# Side-chain substitutions in an antibody Fv against a helix-turn-helix protein

The starting design was an antibody Fv directed at a DNA-binding helix-turn-helix protein, of which the sequence shown may be a single domain. Every structure and outcome described here was computed, and no binding was measured.

Target: MDNVKFSLAAARVNAGYTQAEVAKMLHKTPQTIVNWENGRSPIDTANFVFLCELYKVPQSFIFVPSKST

Starting design: VH: QVQLVQSGAEVKKPGSSVKVSCKASGYTFTDMIINWVRQAPGQGLEWIGQIRVSDDGTNYNAKFQGRVTITVDKSTTTAYMELSSLRSEDTAVYFCAGFLFGSYGDLLAYWGQGTTVTVSS VL: DIQMTQSPSSLSASVGDRVTITCKASQDIQILLAWYQQKPGKAPKFLIYYAYQLAWGVPDRFSGSGSGTDFTLTISSLQPEDFATYFCQQSSSYPRTFGQGTKLEIK

Computed backbone of the complex, before any changes:
Amino acid sequence: MDNVKFSLAAARVNAGYTQAEVAKMLHKTPQTIVNWENGRSPIDTANFVFLCELYKVPQSFIFVPSKST
Amino acid sequence: QVQLVQSGAEVKKPGSSVKVSCKASGYTFTDMIINWVRQAPGQGLEWIGQIRVSDDGTNYNAKFQGRVTITVDKSTTTAYMELSSLRSEDTAVYFCAGFLFGSYGDLLAYWGQGTTVTVSS
Amino acid sequence: DIQMTQSPSSLSASVGDRVTITCKASQDIQILLAWYQQKPGKAPKFLIYYAYQLAWGVPDRFSGSGSGTDFTLTISSLQPEDFATYFCQQSSSYPRTFGQGTKLEIK
């Protein structure tokens, strides 16, 4: 399992969630989830930890997109 | 040990509906995501949709949106897939598959035996 | 929808052979690819997930590799029970989609 990397979006889909469902659970808008997933907004540590627990993947599996390219 | 047992074969007329059941044994049902997949004779596999048992969250393949309803009954540990407005091209074997996610990213899958649905006039 | 294309559509092989089956995704699915084995009249059997992780109880003669769009299932030494149809499946995007299958027949 070393070097296993998912995009944040792929981890959500693999775990069986829609963006709207996740947004509702976090009391956010679906657009906030979209922006985290495409790297337009940084995800804070607390929400990132929550998502990894929700999706049932270790944090090390998730590739978090950078703002810079 | 987890086992999924499906309801028996069905023969249906065009325009009618079918409801296939998928009963889980074991105490892990509420942690499952139940998928429904079909296989037409001599064909590959087609994803119909899924339900997350814990909160009834559903997601359907757009091809079936408006004709399919996936539900669960937690008291009987049974999932259901209902397909309406049946056509001859809906003739297939319908499978339920239960997926369990472990804490370390591991994944377990359990498949029902399949339910043959034949649609003919 | 992500298209999953398998190669070859069928192949013949002998017991003891090394066999390679490929699966190509129409877009980047990272490593969210699973492999299934299906025998006639039976439900699919979960072989591999996350491109290379063996499912519970799967013999280690099965292995998977790849990431992005190109993936491979390898059987290092075919056994009589391995003659079946093999499907890949992606779970990176909705709807979940399957390859058309590769039928592995005894030579």

Residues are numbered sequentially along each chain, without a standard antibody scheme. In the starting model, the light chain lay along the target's N-terminal segment and the helix carrying Ala10, Val13 and Asn14. The heavy chain met the end of that helix and the following loop. Heavy-chain Gln50 and Arg52 both hydrogen-bonded to the backbone of target Gly16, and Arg52 also packed against target Tyr17 and formed a salt bridge with target Glu21. Each trial made one substitution in the running best, initially this design.

## Light-chain Tyr94Lys

Light-chain Tyr94, in CDR-L3, packed against target Val13 and Tyr17 and hydrogen-bonded to the backbone of Gly16 and Tyr17. With lysine in its place, the design ranked far lower. No reliable bound arrangement emerged. A flexible, charged chain is probably a poor replacement for a broad ring on this partly nonpolar surface.

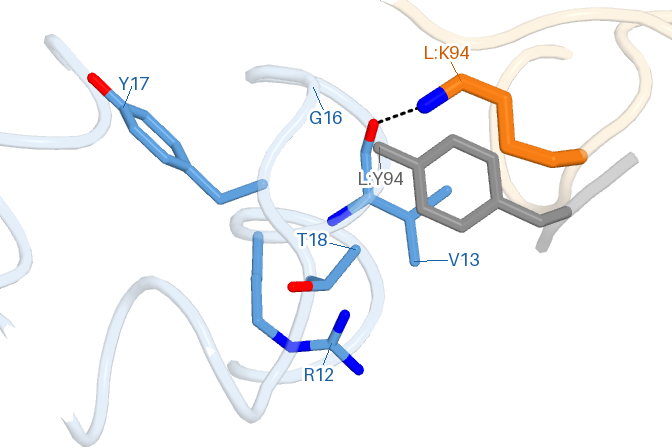
Light-chain Tyr94Lys near target Val13, Gly16 and Tyr17, with the old side chain gray, the new one orange and target residues blue. Here and below, any dashes link polar atoms that lie close in one sampled model; the text follows the consensus of the predictions, so the two can differ.

## Light-chain Leu32His

Histidine replaced light-chain Leu32, a CDR-L1 residue resting against target Phe6, Ala10 and Asn14. Predicted binding was greatly reduced, and the model could not place the variant with confidence. The largely nonpolar patch formed by Phe6 and Ala10 may accommodate a branched aliphatic group much better than a flat, polar imidazole.

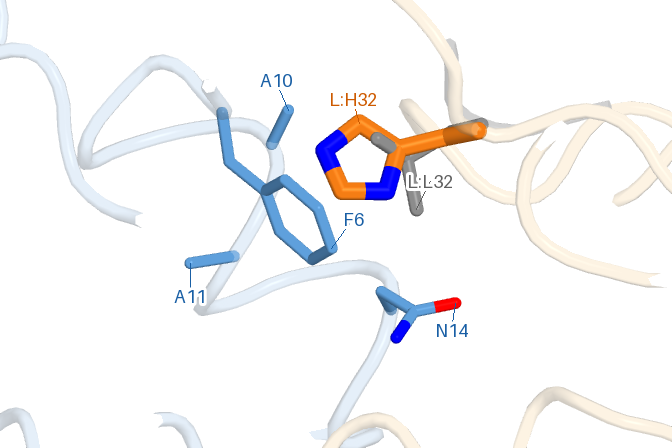
Light-chain Leu32His, overlaid on the earlier pose, with target Phe6, Ala10 and Asn14.

## Heavy-chain Asp55Tyr

Heavy-chain Asp55, in CDR-H2, only grazed target Met25. Changing it to tyrosine left predicted binding essentially unchanged. The ring packed against target Tyr17, Glu21 and Met25 and hydrogen-bonded to Glu21. However, heavy-chain Arg52 lost its salt bridge to Glu21, and its backbone hydrogen bond moved from target Gly16 to Ala15. The gains and losses may have cancelled.

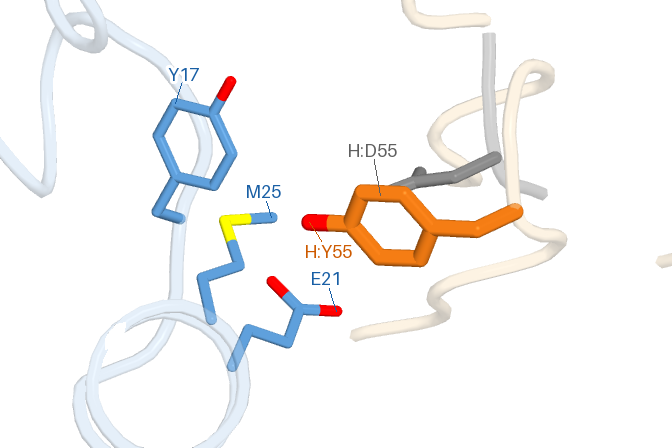
Heavy-chain Asp55Tyr with target Tyr17, Glu21 and Met25.

## Heavy-chain Ile33Ala

This trial put alanine at heavy-chain Ile33, a CDR-H1 residue in slight contact with target Ala15 and Gly16. The variant was far inferior by the score and had no dependable pose. Such light contacts do not explain so large an effect, although the isoleucine may have filled space or supported neighbouring binder side chains.

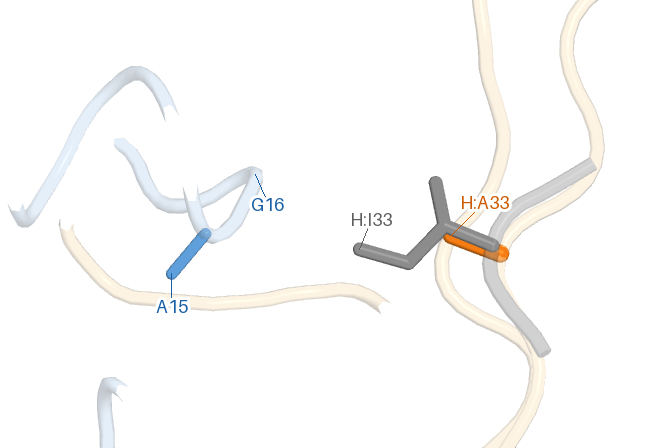
Heavy-chain Ile33Ala, overlaid on the earlier pose, with target Ala15 and Gly16.

## Heavy-chain Asn59Met

Heavy-chain Asn59, in CDR-H2, brushed target Thr18 and was exchanged for methionine. The design ranked about level with the running best. Methionine made the same marginal contact, suggesting that this edge position offered little surface for a longer nonpolar chain to bury.

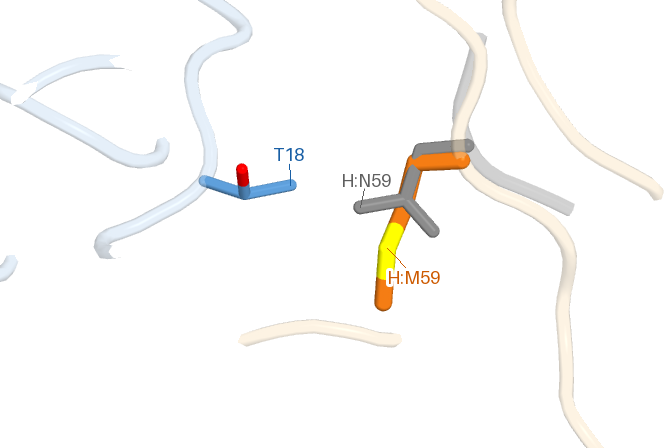
Heavy-chain Asn59Met with target Thr18.

## Light-chain Arg96Gly

Light-chain Arg96, in CDR-L3, donated a hydrogen bond to the backbone of target Val13. Its replacement by glycine made the design much less likely to bind, by the model, which found no convincing complex. Carbonyls near the end of a helix often lack partners, and arginine can reach them. Glycine removed that donor and may also have loosened the binder loop.

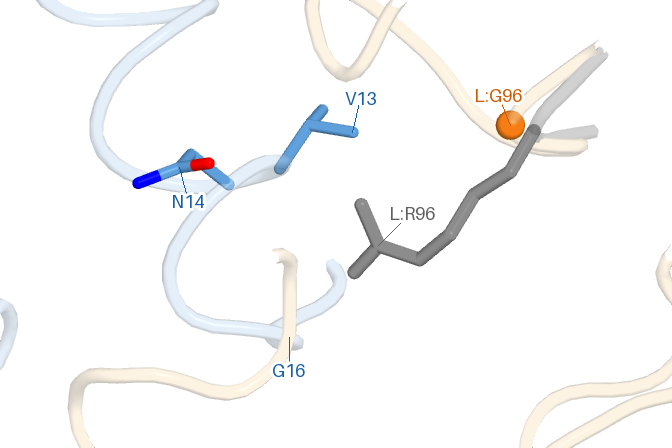
Light-chain Arg96Gly, overlaid on the earlier pose, with target Val13, Asn14 and Gly16.

## Light-chain Tyr50Ser

Serine was substituted for light-chain Tyr50, in CDR-L2, which packed against target Met1 and Phe6 and hydrogen-bonded to Asn14. The design ranked lower. Serine kept no consistent contact with the target, and heavy-chain Phe101 lost its packing against target Ala15. Although serine retains a hydroxyl, it apparently lacked the reach and ring surface needed here.

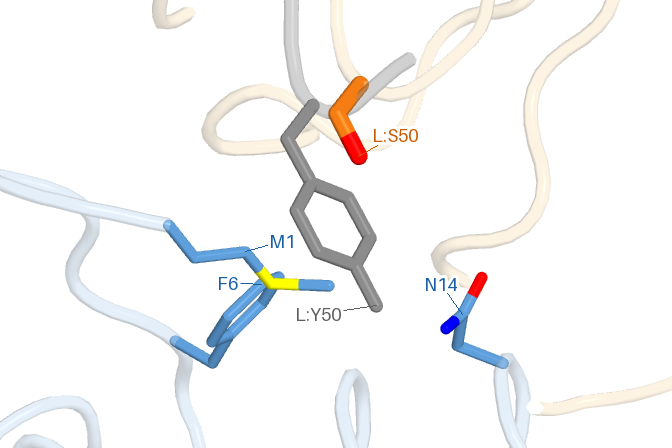
Light-chain Tyr50Ser with target Met1, Phe6 and Asn14.

## Heavy-chain Ile33Val

Heavy-chain Ile33, lying just against target Ala15 and Gly16, was next shortened to valine. Predicted binding was about the same. Valine kept only a faint contact with Ala15. Its branched side chain presumably preserved enough of the bulk that alanine had lacked.

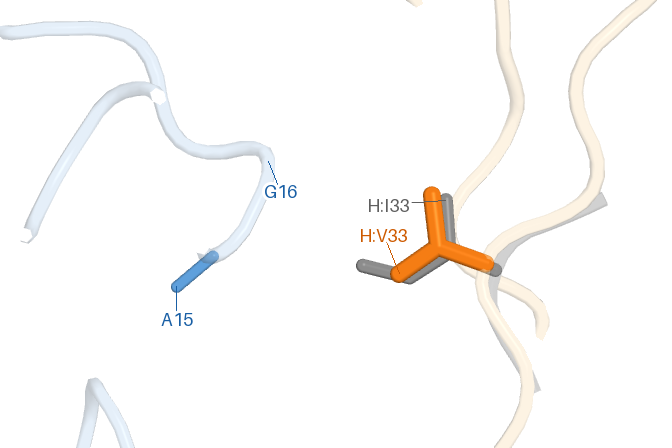
Heavy-chain Ile33Val with target Ala15 and Gly16.

## Light-chain Tyr52His

Light-chain Tyr52, in CDR-L2, skimmed target Asp2 and Asn3. With histidine there, the design was neither superior nor inferior by the score. The new ring made no persistent target contact, so the tyrosine's glancing contacts probably contributed little in this design.

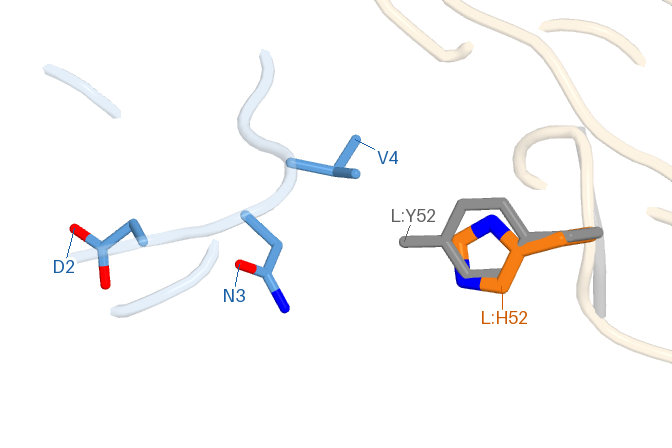
Light-chain Tyr52His with target Asp2, Asn3 and Val4.

## Heavy-chain Phe101Gly

Heavy-chain Phe101, in CDR-H3, packed against target Asn14, Ala15 and Lys56. Substituting glycine reduced predicted binding. Only a slight contact with Lys56 remained at this position, although heavy-chain Tyr104 gained packing against target Phe61. That gain seemingly did not make up for the lost side chain. The starting design was still the running best.

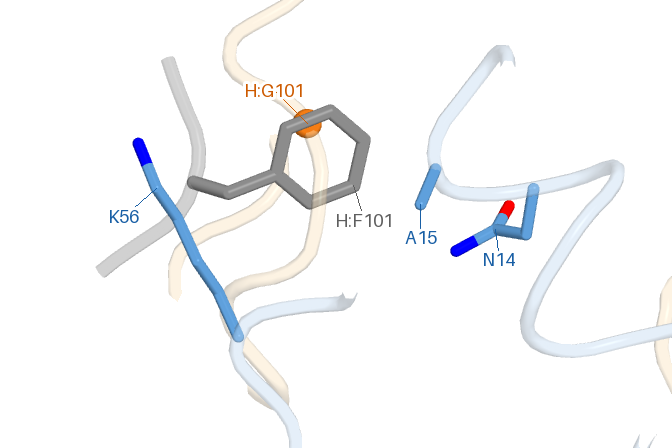
Heavy-chain Phe101Gly with target Asn14, Ala15 and Lys56.

## Heavy-chain Phe101Met

Methionine was then tried in place of the same heavy-chain ring, between target Asn14, Ala15 and Lys56. This design ranked higher and became the running best. Met101 packed against Asn14 and Lys56 but not Ala15, and light-chain Ser91 lost its backbone-to-backbone hydrogen bond with target Asn14. The contacts alone do not account for the improvement. Together with the glycine result, it suggests a need for nonpolar bulk, which a flexible chain may fit more easily than a ring.

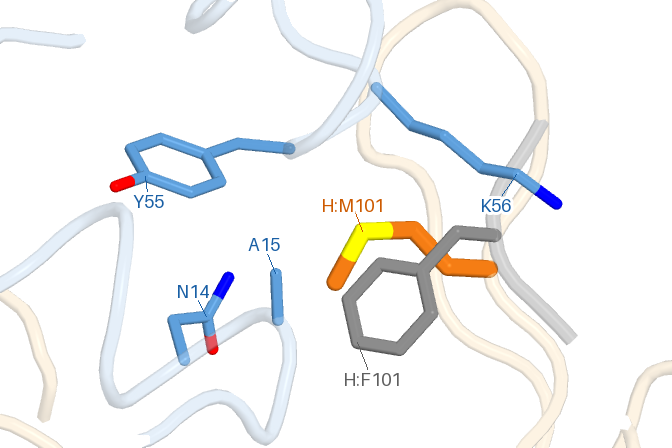
Heavy-chain Phe101Met with target Asn14, Ala15, Tyr55 and Lys56.

## Light-chain Ser93Phe

Light-chain Ser93, a CDR-L3 residue on the fringe of target Val13, was changed to phenylalanine. By the model, the variant was about as likely to bind as the running best. The much larger side chain still only grazed Val13, so it probably pointed away from any useful surface.

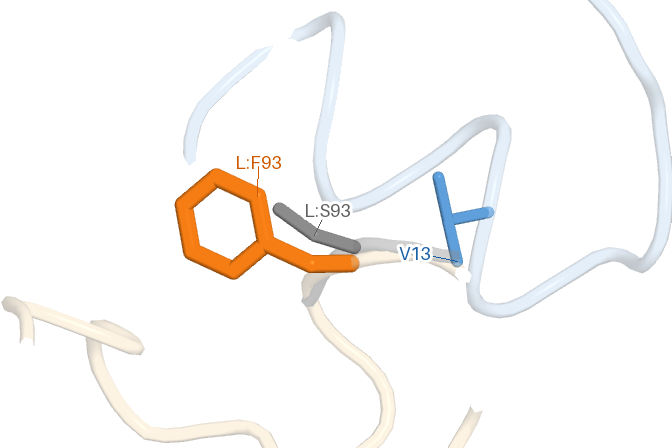
Light-chain Ser93Phe with target Val13.

## Heavy-chain Ile33Leu

Leucine replaced its isomer at heavy-chain Ile33, where contact with target Ala15 and Gly16 had been slight. Predicted binding was improved, and the substitution was carried forward with Met101. Leu33 packed against Gly16. Because glycine has no side chain, a binder can approach its backbone closely, and leucine, branching farther out than isoleucine or valine, probably filled this space better. Alanine would have left it largely empty.

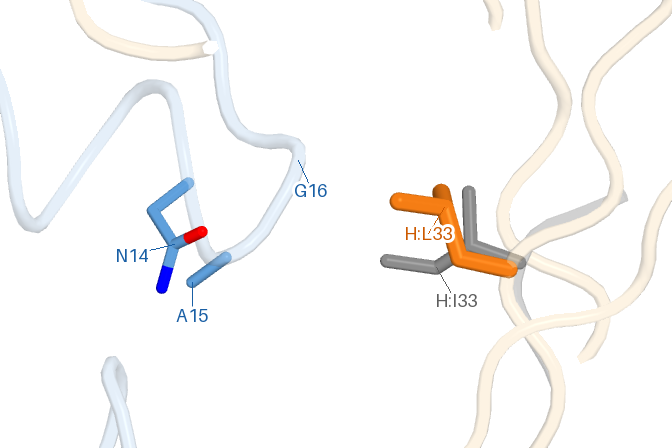
Heavy-chain Ile33Leu with target Asn14, Ala15 and Gly16.

## Heavy-chain Tyr104Ser

Heavy-chain Tyr104, in CDR-H3, made fleeting contacts with target Lys56, Pro58 and Phe61. Exchanging it for serine had no appreciable effect on the ranking. Serine lightly touched the same residues and target Met1, implying that the ring had supplied little useful packing.

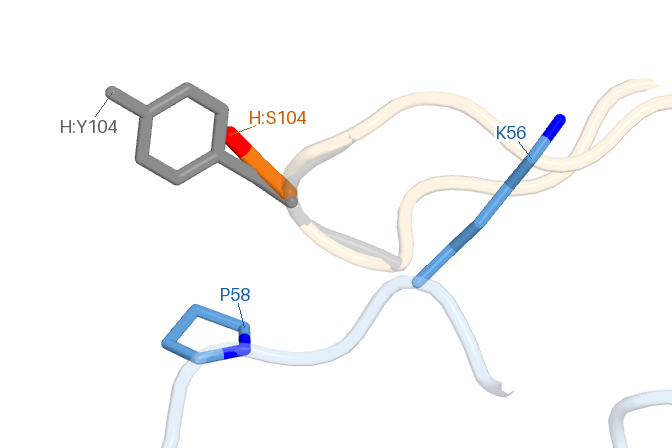
Heavy-chain Tyr104Ser with target Lys56 and Pro58.

## Light-chain Tyr94Phe

In the running best, light-chain Tyr94 packed against target Val13 and Tyr17 and hydrogen-bonded to the Tyr17 backbone. Removing its hydroxyl to give phenylalanine left predicted binding practically unchanged. Phe94 packed against Val13 and Gly16, without the hydrogen bond. Heavy-chain Met101 shifted its packing from target Asn14 to Ala15, and light-chain Gln30 gained packing against target Ser7. Set beside the lysine result, this suggests that the ring mattered more than the hydroxyl.

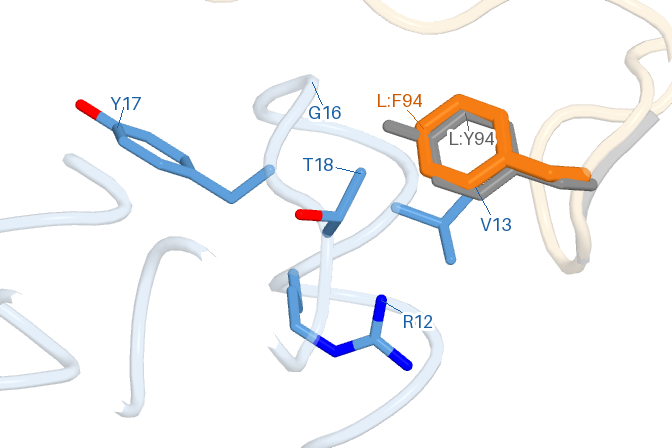
Light-chain Tyr94Phe with target Val13, Gly16 and Tyr17.

## Light-chain Leu32His with heavy-chain Leu33 and Met101

Histidine was tried again at light-chain Leu32, which still packed against target Phe6, Ala10 and Asn14. The variant ranked far below the running best, and its placement on the target was again uncertain. The same result in both backgrounds supports the inference that this patch is poorly suited to a polar ring.

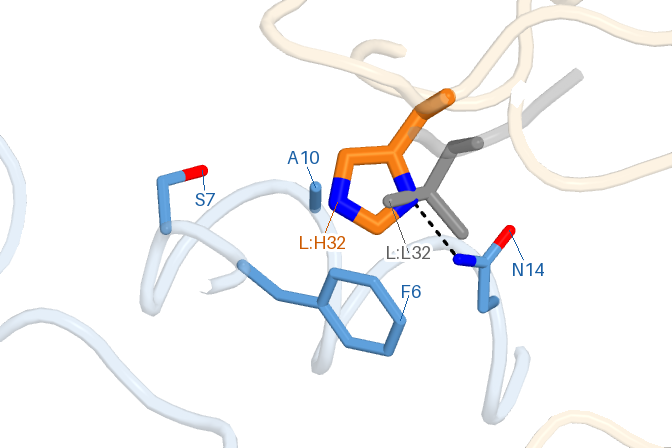
Light-chain Leu32His with target Phe6, Ser7, Ala10 and Asn14.

## Light-chain Gln30Glu

Light-chain Gln30, in CDR-L1, packed against target Phe6 and hydrogen-bonded to both the backbone and side chain of Ser7. The glutamate variant was superior by the score and became the running best. Glu30 kept those contacts and added packing against Ser7. A carboxylate may accept hydrogen bonds from the serine's hydroxyl and backbone NH more strongly than a neutral amide does.

The light chain also gained contacts along the target's N-terminal segment: Tyr49 packed against target Met1, Tyr50 packed against target Val4, and Tyr52 hydrogen-bonded to the backbone of target Asn3. These may have contributed, although heavy-chain Met101 lost its packing against target Asn14.

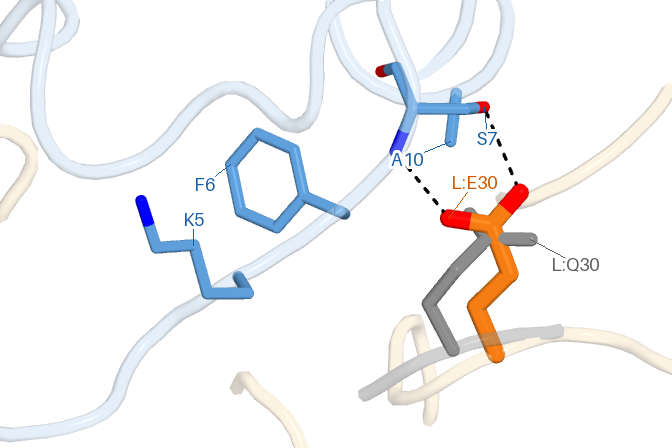
Light-chain Gln30Glu with target Lys5, Phe6, Ser7 and Ala10.

## Heavy-chain Ser103Thr

Threonine replaced heavy-chain Ser103, a CDR-H3 residue that just reached target Lys56. The design ranked about the same, and the substitution was not kept. Thr103 had no sustained target contact, so its extra methyl group apparently found nothing to pack against.

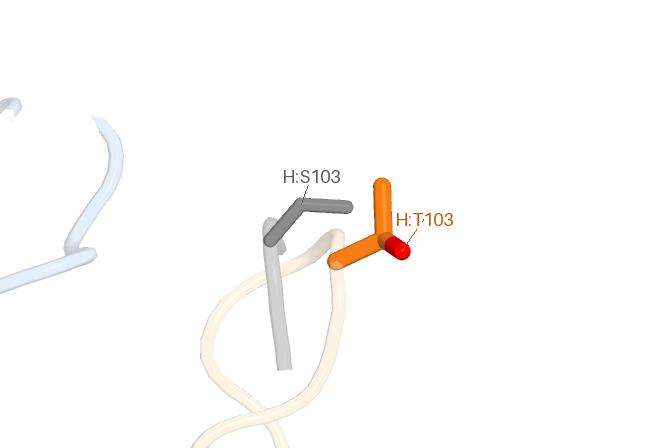
Heavy-chain Ser103Thr, with no target residue close enough to be drawn.

## The overall best design

The best design carried heavy-chain Phe101Met and Ile33Leu and light-chain Gln30Glu. It ranked far higher than the starting design, and its interface was predicted with confidence.

Final design: VH: QVQLVQSGAEVKKPGSSVKVSCKASGYTFTDMLINWVRQAPGQGLEWIGQIRVSDDGTNYNAKFQGRVTITVDKSTTTAYMELSSLRSEDTAVYFCAGFLMGSYGDLLAYWGQGTTVTVSS VL: DIQMTQSPSSLSASVGDRVTITCKASQDIEILLAWYQQKPGKAPKFLIYYAYQLAWGVPDRFSGSGSGTDFTLTISSLQPEDFATYFCQQSSSYPRTFGQGTKLEIK

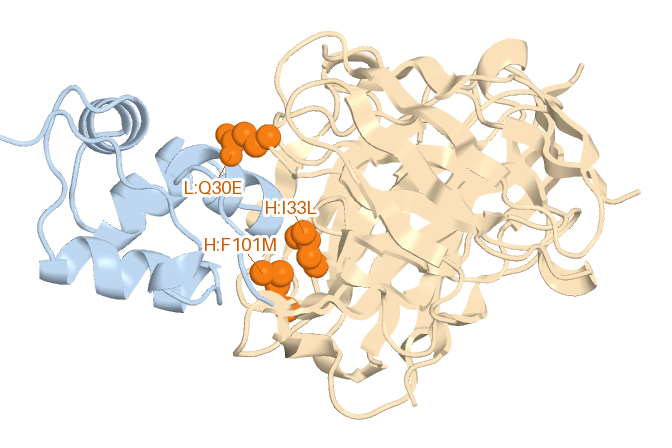
The whole final complex, with the target pale blue, the binder pale orange and side chains that differ from the start as orange spheres.

## What the predictions favor for this target

Along the target's N-terminal segment and helix, the predictions favored aliphatic leucine at light-chain 32 against Phe6 and Ala10, and tyrosine at light-chain 50 spanning Met1, Phe6 and Asn14. At light-chain 30, they favored an acidic hydrogen-bond acceptor facing target Ser7.

Around the helix end, they favored an aromatic ring at light-chain 94 against target Val13, and arginine at light-chain 96 to reach the Val13 backbone. Leucine was preferred at heavy-chain 33 over target Gly16, and methionine at heavy-chain 101 beside target Lys56. Heavy-chain Gln50 and Arg52 retained their polar contacts with the target, but neither was varied.

The predictions argued against histidine at light-chain 32, lysine at light-chain 94, and very small residues at light-chain 50 and 96 or heavy-chain 33 and 101. The substitutions tried at light-chain 52 and 93 and heavy-chain 55, 59, 103 and 104 made little difference. Predicted gains came from modest changes in shape or charge at positions already touching the target.